A nanobody against a DUF3572 domain-containing protein

The target is a DUF3572 domain-containing protein from Hyphomicrobiaceae, and the sequence shown may be just one domain of it. The site is largely helical, with some loop residues, and mixes hydrophobic side chains with charged and polar ones.

Target sequence: MSRLKPERITSDNAEAIALEALGFLADDPQRLSRFLSLTGMEPVHLRATAKTREFQDAVLEYMLGDESLLLMFCQDAGIDPMAIASAHALLNGNR

Starting nanobody sequence: QVQLQESGGGLVQAGGSLRLSCAASGNISGINLMGWYRQAPGKEREFVAAIVREGTTVYADSVKGRFTISRDNAKNTVYLQMNSLKPEDTAVYYCASILTHYWGQGTQVTVSS

Computed backbone of the complex, before any changes:
Amino acid sequence: MSRLKPERITSDNAEAIALEALGFLADDPQRLSRFLSLTGMEPVHLRATAKTREFQDAVLEYMLGDESLLLMFCQDAGIDPMAIASAHALLNGNR
Amino acid sequence: QVQLQESGGGLVQAGGSLRLSCAASGNISGINLMGWYRQAPGKEREFVAAIVREGTTVYADSVKGRFTISRDNAKNTVYLQMNSLKPEDTAVYYCASILTHYWGQGTQVTVSS
């Protein structure tokens, strides 16, 4: 699988990356619990907010603030770590 | 801003080894997540390996088992030990501060058959 490169990040694949990161967090109850606790998000609101840019930005910002977690996600997803920073910048800059 | 200086490149025969170094100086507040990238002639730059200050590493599939990234945090230096080198590893190798997008000047690695 080819790694997604930072210069090829678009709004669509930035959303896809954020949703993959959420899935990665959700696959481990402790990771998900920590994310929800640190971001202040209630579990009941996840489905309703998952498609919003605000939520996607928050997921990527959380990942970027924990570099070891970020690398574990990147290994699992086959994504260049620099592409995550590009995806976050694009989602943030389109506000 | 951080300055990144690569060294250790050179010419080596296939099957050989090289060790690259990347020394960081200046504003080092952004060097927690460091990486190596490479660019062969006529190709796009590609990810090789990354390491966080705490030691977690990730590798591209093409280099797993042959390359080892490491760091000496006291020296603000990151290393890439390259073993079992192949001609397809020939490239300019760049050190990067991944989250802040700072790059070194690059060091040439040439692997002859």

All structures and binding effects described here are computed, and none is measured. Each chain is numbered sequentially, without an antibody numbering scheme.

At the start, the nanobody's framework residues Y37, F47 and W103, with I98 and H101 of CDR3, cover the target's D80, P81 and M82. CDR1 and CDR2 lie along the helix bearing target E67, S68, L71 and Q75. Each candidate is made from, and compared with, the reference: the best design so far, initially the starting nanobody.

The first candidate combines Y59→I in CDR2 with I98→L in CDR3 and is predicted to bind much more weakly. Binder position 59 loses a marginal contact with target Q75, while leucine at 98 lies against target P81 and M82 as isoleucine does. These small differences do not explain so large an effect. Neither mutation is kept.

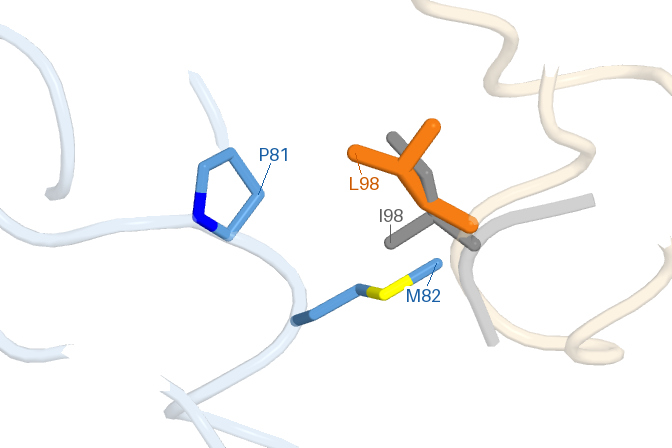
I98→L beside target P81 and M82, with the old side chain in gray, the new one in orange and target residues in blue. Each close-up shows one of several predicted models, with close polar atoms joined by dashes; some don't hold up in repeat predictions, and the text doesn't count them.

With T56→S and V58→Q, both in CDR2, predicted affinity is higher. Serine stays against target S68 but gives up threonine's hydrogen bond to it and its contact with L71. Glutamine retains valine's contacts with target L71 and Q75, reaches C74 and P81, and hydrogen-bonds to the backbone of I79. The backbone of binder Y59 also gains a hydrogen bond to target Q75. These additions plausibly outweigh the losses, and the candidate becomes the reference.

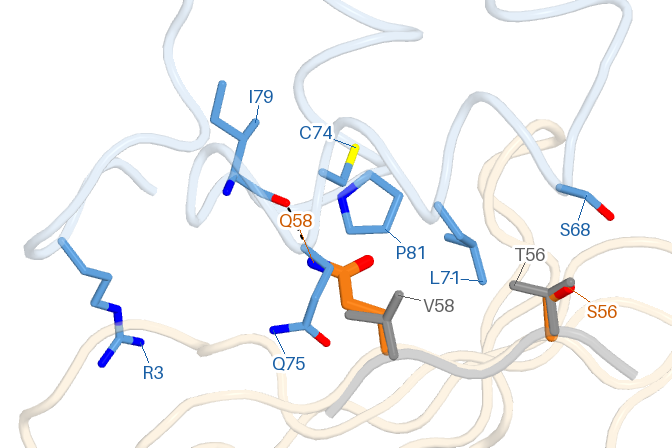
V58→Q and T56→S with target S68, L71, C74, Q75, I79 and P81.

The CDR2 pair V52→H and Y59→W is predicted to weaken binding. Histidine gains a hydrogen bond to target E67 but loses valine's contact with L71, while tryptophan preserves the backbone bond to Q75. Nearby, binder N32 and L33 lose contacts with target E67, and binder A50 with target L71, suggesting that the histidine ring unsettles its neighbours. The reference stands.

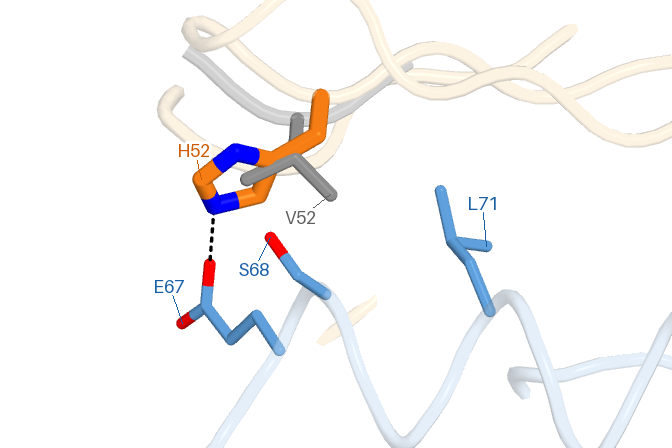
V52→H with target E67, S68 and L71.

V52→S together with Q58→A is predicted to be advantageous. Serine touches target E67 but no longer L71, and alanine keeps only L71 and Q75 from glutamine's partners. Binder S56 gains a hydrogen bond to target S68 as binder E54 loses one. Binder N32 loses its bond to target E67, and binder E44 and E54 approach the like charges of target E7 and E67, respectively. The contacts do not readily explain the gain, though smaller side chains may let CDR2 settle more comfortably on the helix. Both mutations are carried forward.

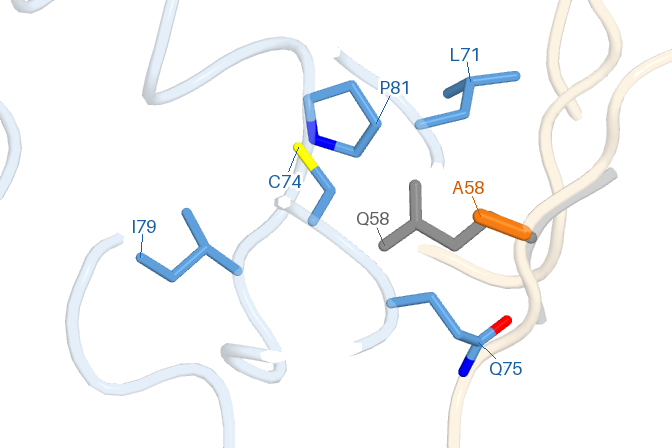
Q58→A with target L71, C74, Q75, I79 and P81.

A candidate carrying L33→F in CDR1 and I98→V in CDR3 has much lower predicted affinity. Phenylalanine adds target L70 to leucine's partners, E67 and L71, and valine still meets P81 and M82. However, binder A50 loses its contact with target L71, and binder D61 with target M1. The ring may crowd the helix, or valine may fill its space less well than isoleucine. The pair is discarded.

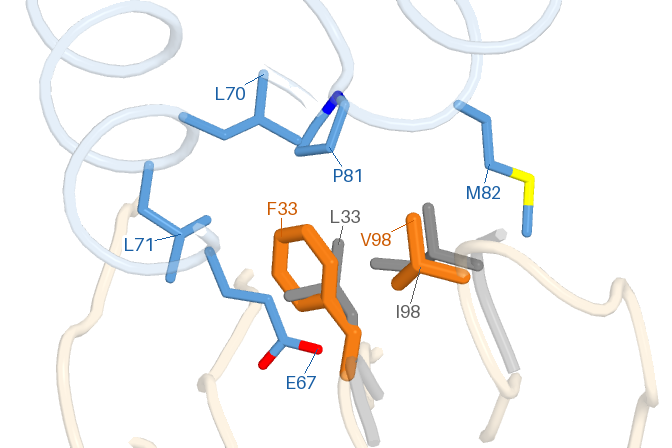
L33→F and I98→V with target E67, L70, L71, P81 and M82.

L33→V with S56→T is predicted to be neutral. Valine keeps leucine's contacts with target E67 and L71, and threonine offers target S68 a hydroxyl just as serine does. Binder S52 and E54 gain hydrogen bonds to that same target serine, without evident net benefit. These conservative exchanges appear to be tolerated, but the reference is unchanged.

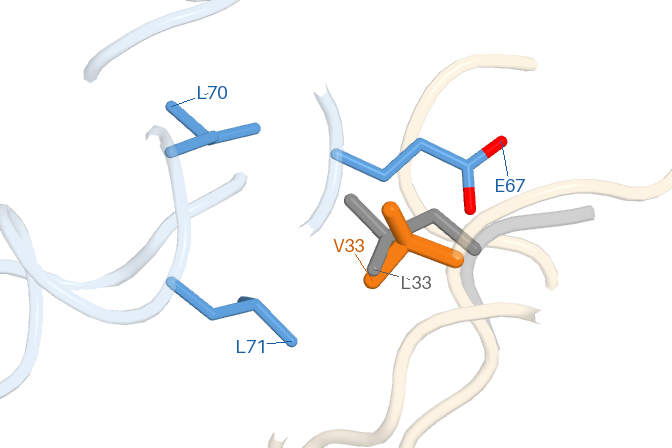
L33→V with target E67, L70 and L71.

I31→L and N32→R in CDR1, R53→S in CDR2 and L99→Y in CDR3 are together predicted to strengthen binding. The old residues at 32 and 53 only graze target E67. Now R32 forms a salt bridge with it, and S53 hydrogen-bonds to it through both backbone and side chain, giving the carboxylate a positive partner and additional donors. Where leucine at 99 makes only glancing contacts, tyrosine rests on target L64, E67 and L70 and hydrogen-bonds to the L64 backbone. Position 31 has no steady contact before or after. The new polar contacts are a likely source of the gain, though no single mutation can be credited. All four enter the reference.

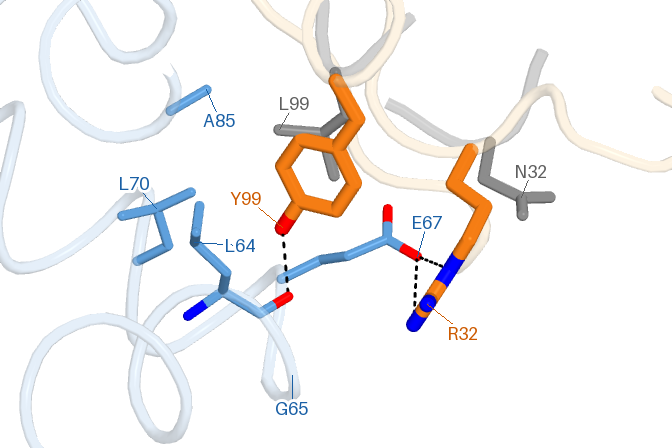
L99→Y and N32→R with target L64, G65, E67, L70 and A85.

In CDR3, I98→S with Y99→L is predicted to be highly damaging. Serine gives up isoleucine's hydrophobic contact with target P81 and scarcely reaches M82. The restored leucine cannot make tyrosine's hydrogen bond to the backbone of target L64 and only brushes the surrounding surface. Loosening at adjacent positions probably costs the loop much of its hold, and neither mutation is retained.

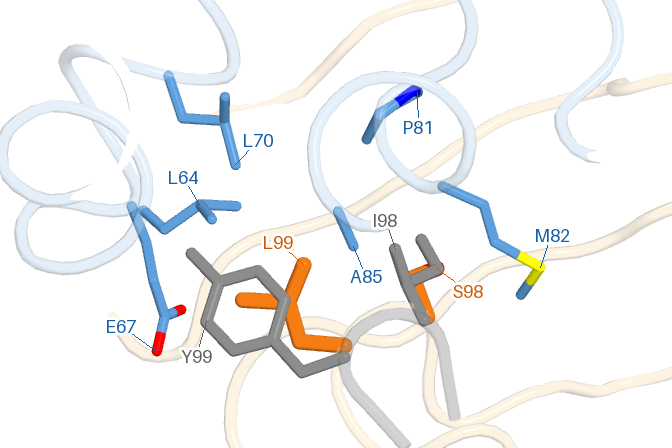
Y99→L and I98→S with target L64, E67, L70, P81, M82 and A85.

Predicted affinity is far lower with R32→K in CDR1 and A96→D in CDR3. In the reference, arginine pairs with target E67 and alanine lies at the edge of target M82. The candidate cannot be placed reliably on the target, so its contacts are unknown. Lysine conserves the charge, whereas aspartate brings a carboxylate near a hydrophobic region, a possible but unproven cause. The reference stays.

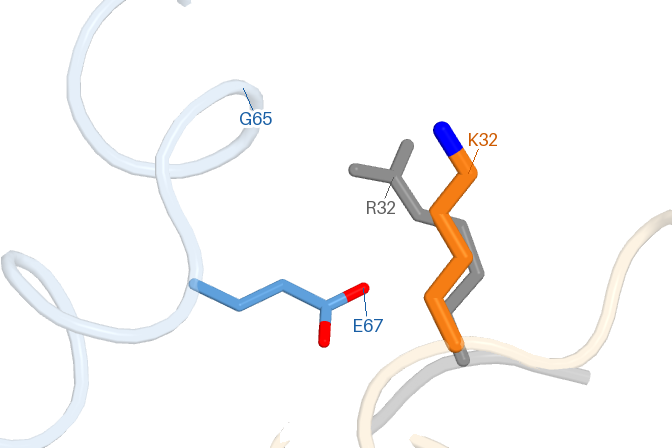
R32→K with target G65 and E67.

The combination of A50→S, S52→P and S53→G in CDR2 with Y99→Q in CDR3 is predicted to be strongly deleterious. No dependable model of this complex emerges. The replaced serines both contact target E67 in the reference, the tyrosine spans L64, E67 and L70, and the alanine skims L71 and P81. Adjacent proline and glycine could reshape CDR2, and glutamine lacks an aromatic face, but these are only inferences. None is adopted.

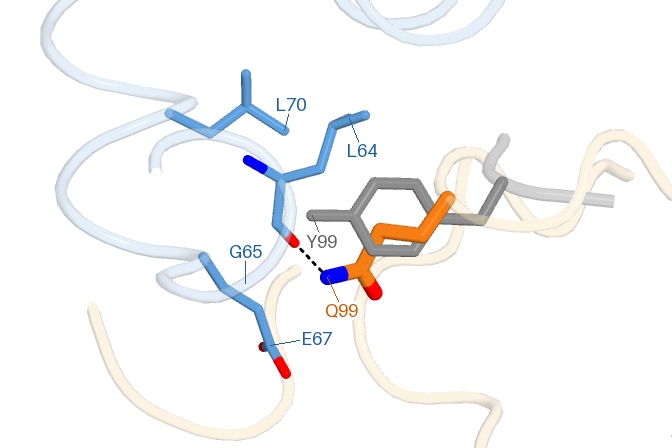
Y99→Q with target L64, G65, E67 and L70.

With S52→N and Y59→W, the nanobody is predicted to bind more weakly. Asparagine keeps the contact with target E67, adds L71 and hydrogen-bonds to S68, while tryptophan retains the backbone bond to Q75 and leans on that residue. Binder S56, meanwhile, loses its hold on target S68. Asparagine may simply displace a better-placed partner. The candidate is set aside.

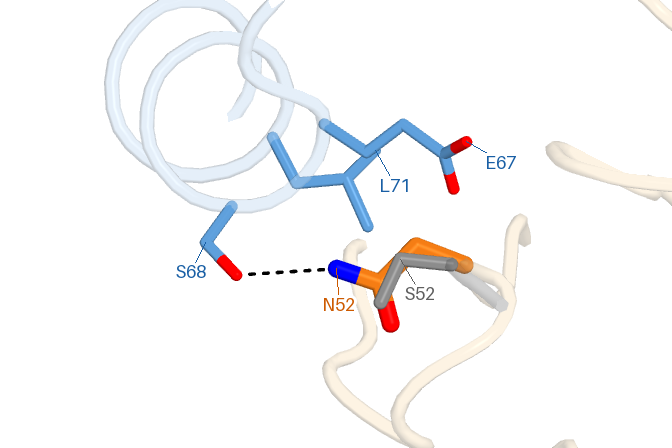
S52→N with target E67, S68 and L71.

R32→N and S52→V, both returns to starting residues, are predicted to weaken binding greatly. Valine regains target L71, as does binder A50, but the salt bridge to target E67 disappears. So do the hydrogen bonds from binder S53 to that glutamate, although S53 itself is unchanged. The added hydrophobic contact seems a poor exchange for this polar network, and the reference is retained.

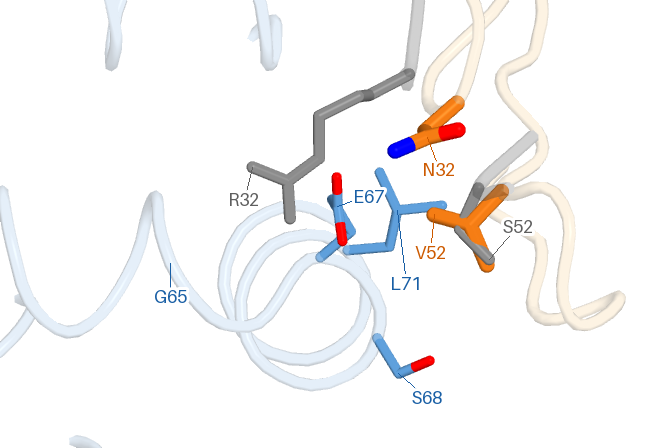
S52→V and R32→N with target G65, E67, S68 and L71.

Pairing L33→F in CDR1 with S97→M in CDR3 gives much lower predicted affinity. Leucine here touches only target L71, whereas phenylalanine also reaches E67, L70 and P81, and binder Y99 loses its contact with target L70. Position 97 remains marginal to target M82. Both candidates with F33 are thus predicted to bind far more weakly, which suggests crowding, although the mutation is not isolated in either. This pair is dropped.

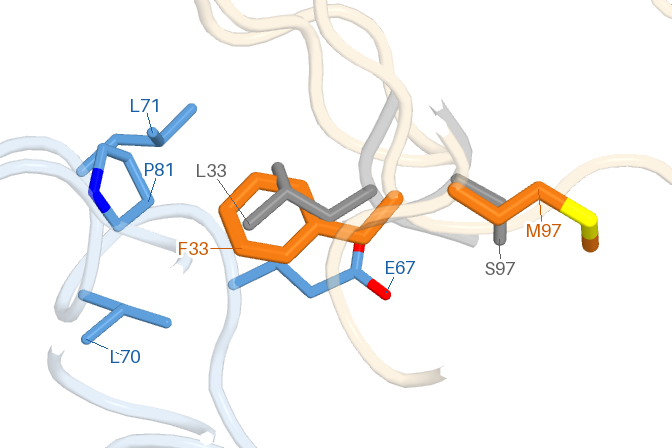
L33→F and S97→M with target E67, L70, L71 and P81.

The adjacent CDR2 mutations A50→M and I51→T are predicted to be very damaging. Methionine presses on target L71 and P81, which alanine only skims, and position 51 loses a faint contact with L71. Binder F47 comes away from target D80, and binder S56 loses its hydrogen bond to target S68. The longer side chain may act as a wedge, or threonine may disturb the nanobody's own packing. The reference holds.

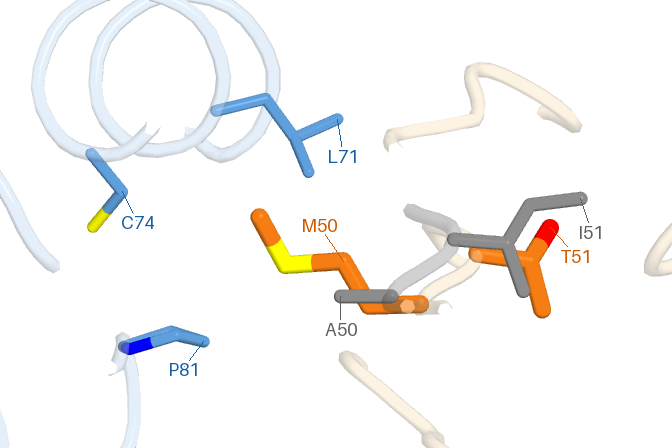
A50→M and I51→T with target L71, C74 and P81.

A candidate with R32→H and S52→Y is predicted to bind far more weakly. Both original residues meet target E67, but the new complex is too uncertain for contacts to be assigned. Histidine is shorter than arginine and mostly uncharged at neutral pH, and tyrosine needs much more room than serine, so either could upset recognition of the glutamate. Neither is carried forward.

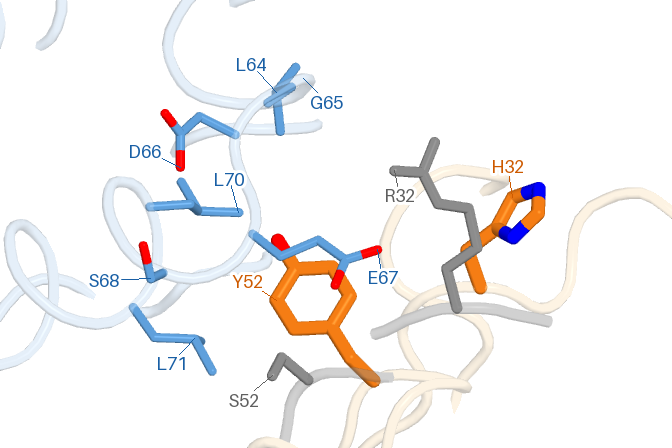
S52→Y and R32→H with nearby target residues, including L64, E67, S68 and L71.

Within CDR2, A50→F plus S53→N is predicted to be markedly deleterious. Phenylalanine makes fuller contact than alanine with target L71 and P81, but binder F47 loses target P81, and binder S56 its bond to target S68. Asparagine fails to reproduce serine's hydrogen bonds to target E67, and a new one from binder Y99 apparently does not compensate. Crowding and lost polar contacts may both contribute. The reference is unchanged.

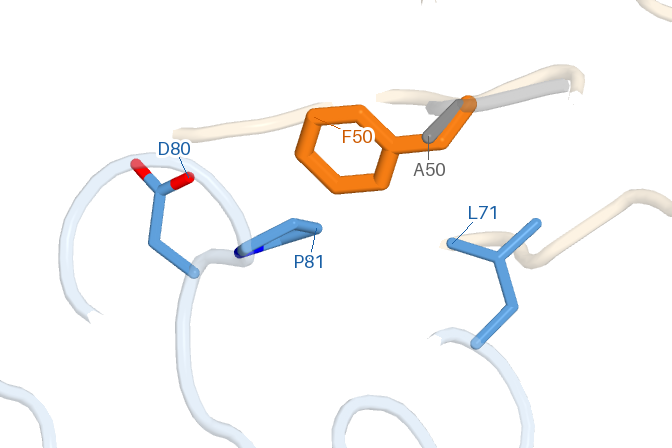
A50→F with target L71, D80 and P81.

For R32→Y with A50→V, predicted affinity is much lower. Tyrosine hardly reaches target E67 and cannot replace the salt bridge. Valine settles against target L71 and P81, while binder A58 loses target L71 and binder Y99 loses target E67. Added bulk at 50 again accompanies losses nearby, though the missing charge could matter as much. Both mutations are left behind.

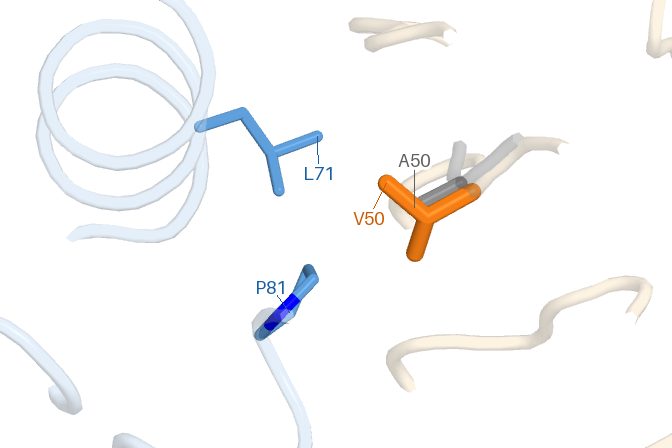
A50→V with target L71 and P81.

E54→Y and Y59→H in CDR2, combined with Y99→D and H101→N in CDR3, are predicted to weaken binding. Tyrosine at 54 removes a negative charge near target E67, and histidine at 59 keeps the backbone bond to Q75. Aspartate at 99, however, loses tyrosine's contacts with target L64, E67 and L70, while asparagine at 101 loses histidine's hydrogen bond to S86 and most of its contact with M82. The CDR3 losses probably outweigh any relief of repulsion, and the reference stands.

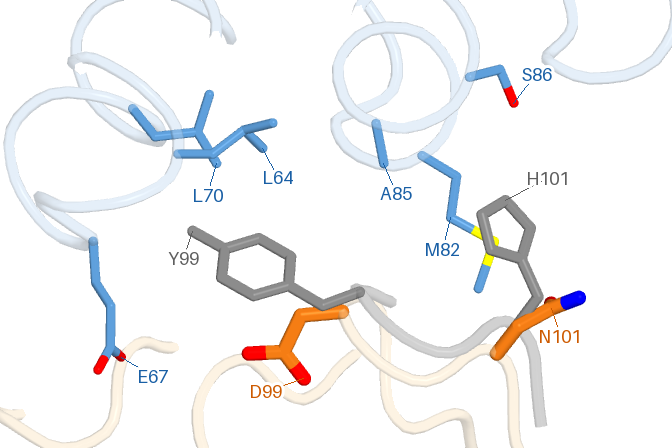
Y99→D and H101→N with target L64, E67, L70, M82, A85 and S86.

The best design overall carries I31→L, N32→R, V52→S, R53→S, T56→S, V58→A and L99→Y. It is predicted to bind much more tightly than the starting nanobody, and its interface is modelled with confidence.

Final nanobody sequence: QVQLQESGGGLVQAGGSLRLSCAASGNISGLRLMGWYRQAPGKEREFVAAISSEGSTAYADSVKGRFTISRDNAKNTVYLQMNSLKPEDTAVYYCASIYTHYWGQGTQVTVSS

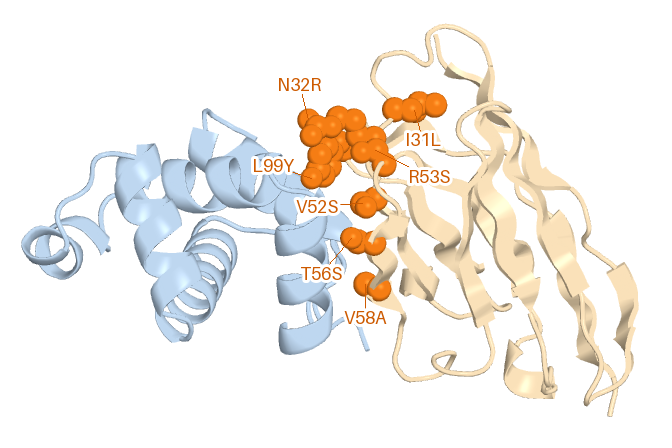
The whole final complex, with the target in pale blue, the binder in pale orange and side chains that differ from the start as orange spheres.

The predictions favor a binder that meets target E67 with a positive charge and hydrogen-bond donors, here R32 and S53, and places tyrosine at 99 to cover target L64 and L70 and bond to the L64 backbone. Over target D80, P81 and M82, they favor isoleucine at 98 and histidine at 101. Binder Y37, F47 and W103 share that surface, and binder E44 pairs with target R8, but these framework positions are untested.

Along target S68, L71 and Q75, the predictions favor modest side chains on the binder: alanine at 50 and 58, serine at 52, serine or threonine at 56, and leucine or valine at 33. Binder Y59 bonds through its backbone, and no candidate replacing it improves on the reference.

Because every candidate carries more than one mutation, these preferences are inferred from combinations. With that caution, the predictions argue against replacing arginine at 32, putting small polar residues at 98 or 99, or adding bulk at 33, 50 or 52, where new contacts repeatedly come with the loss of neighbouring ones.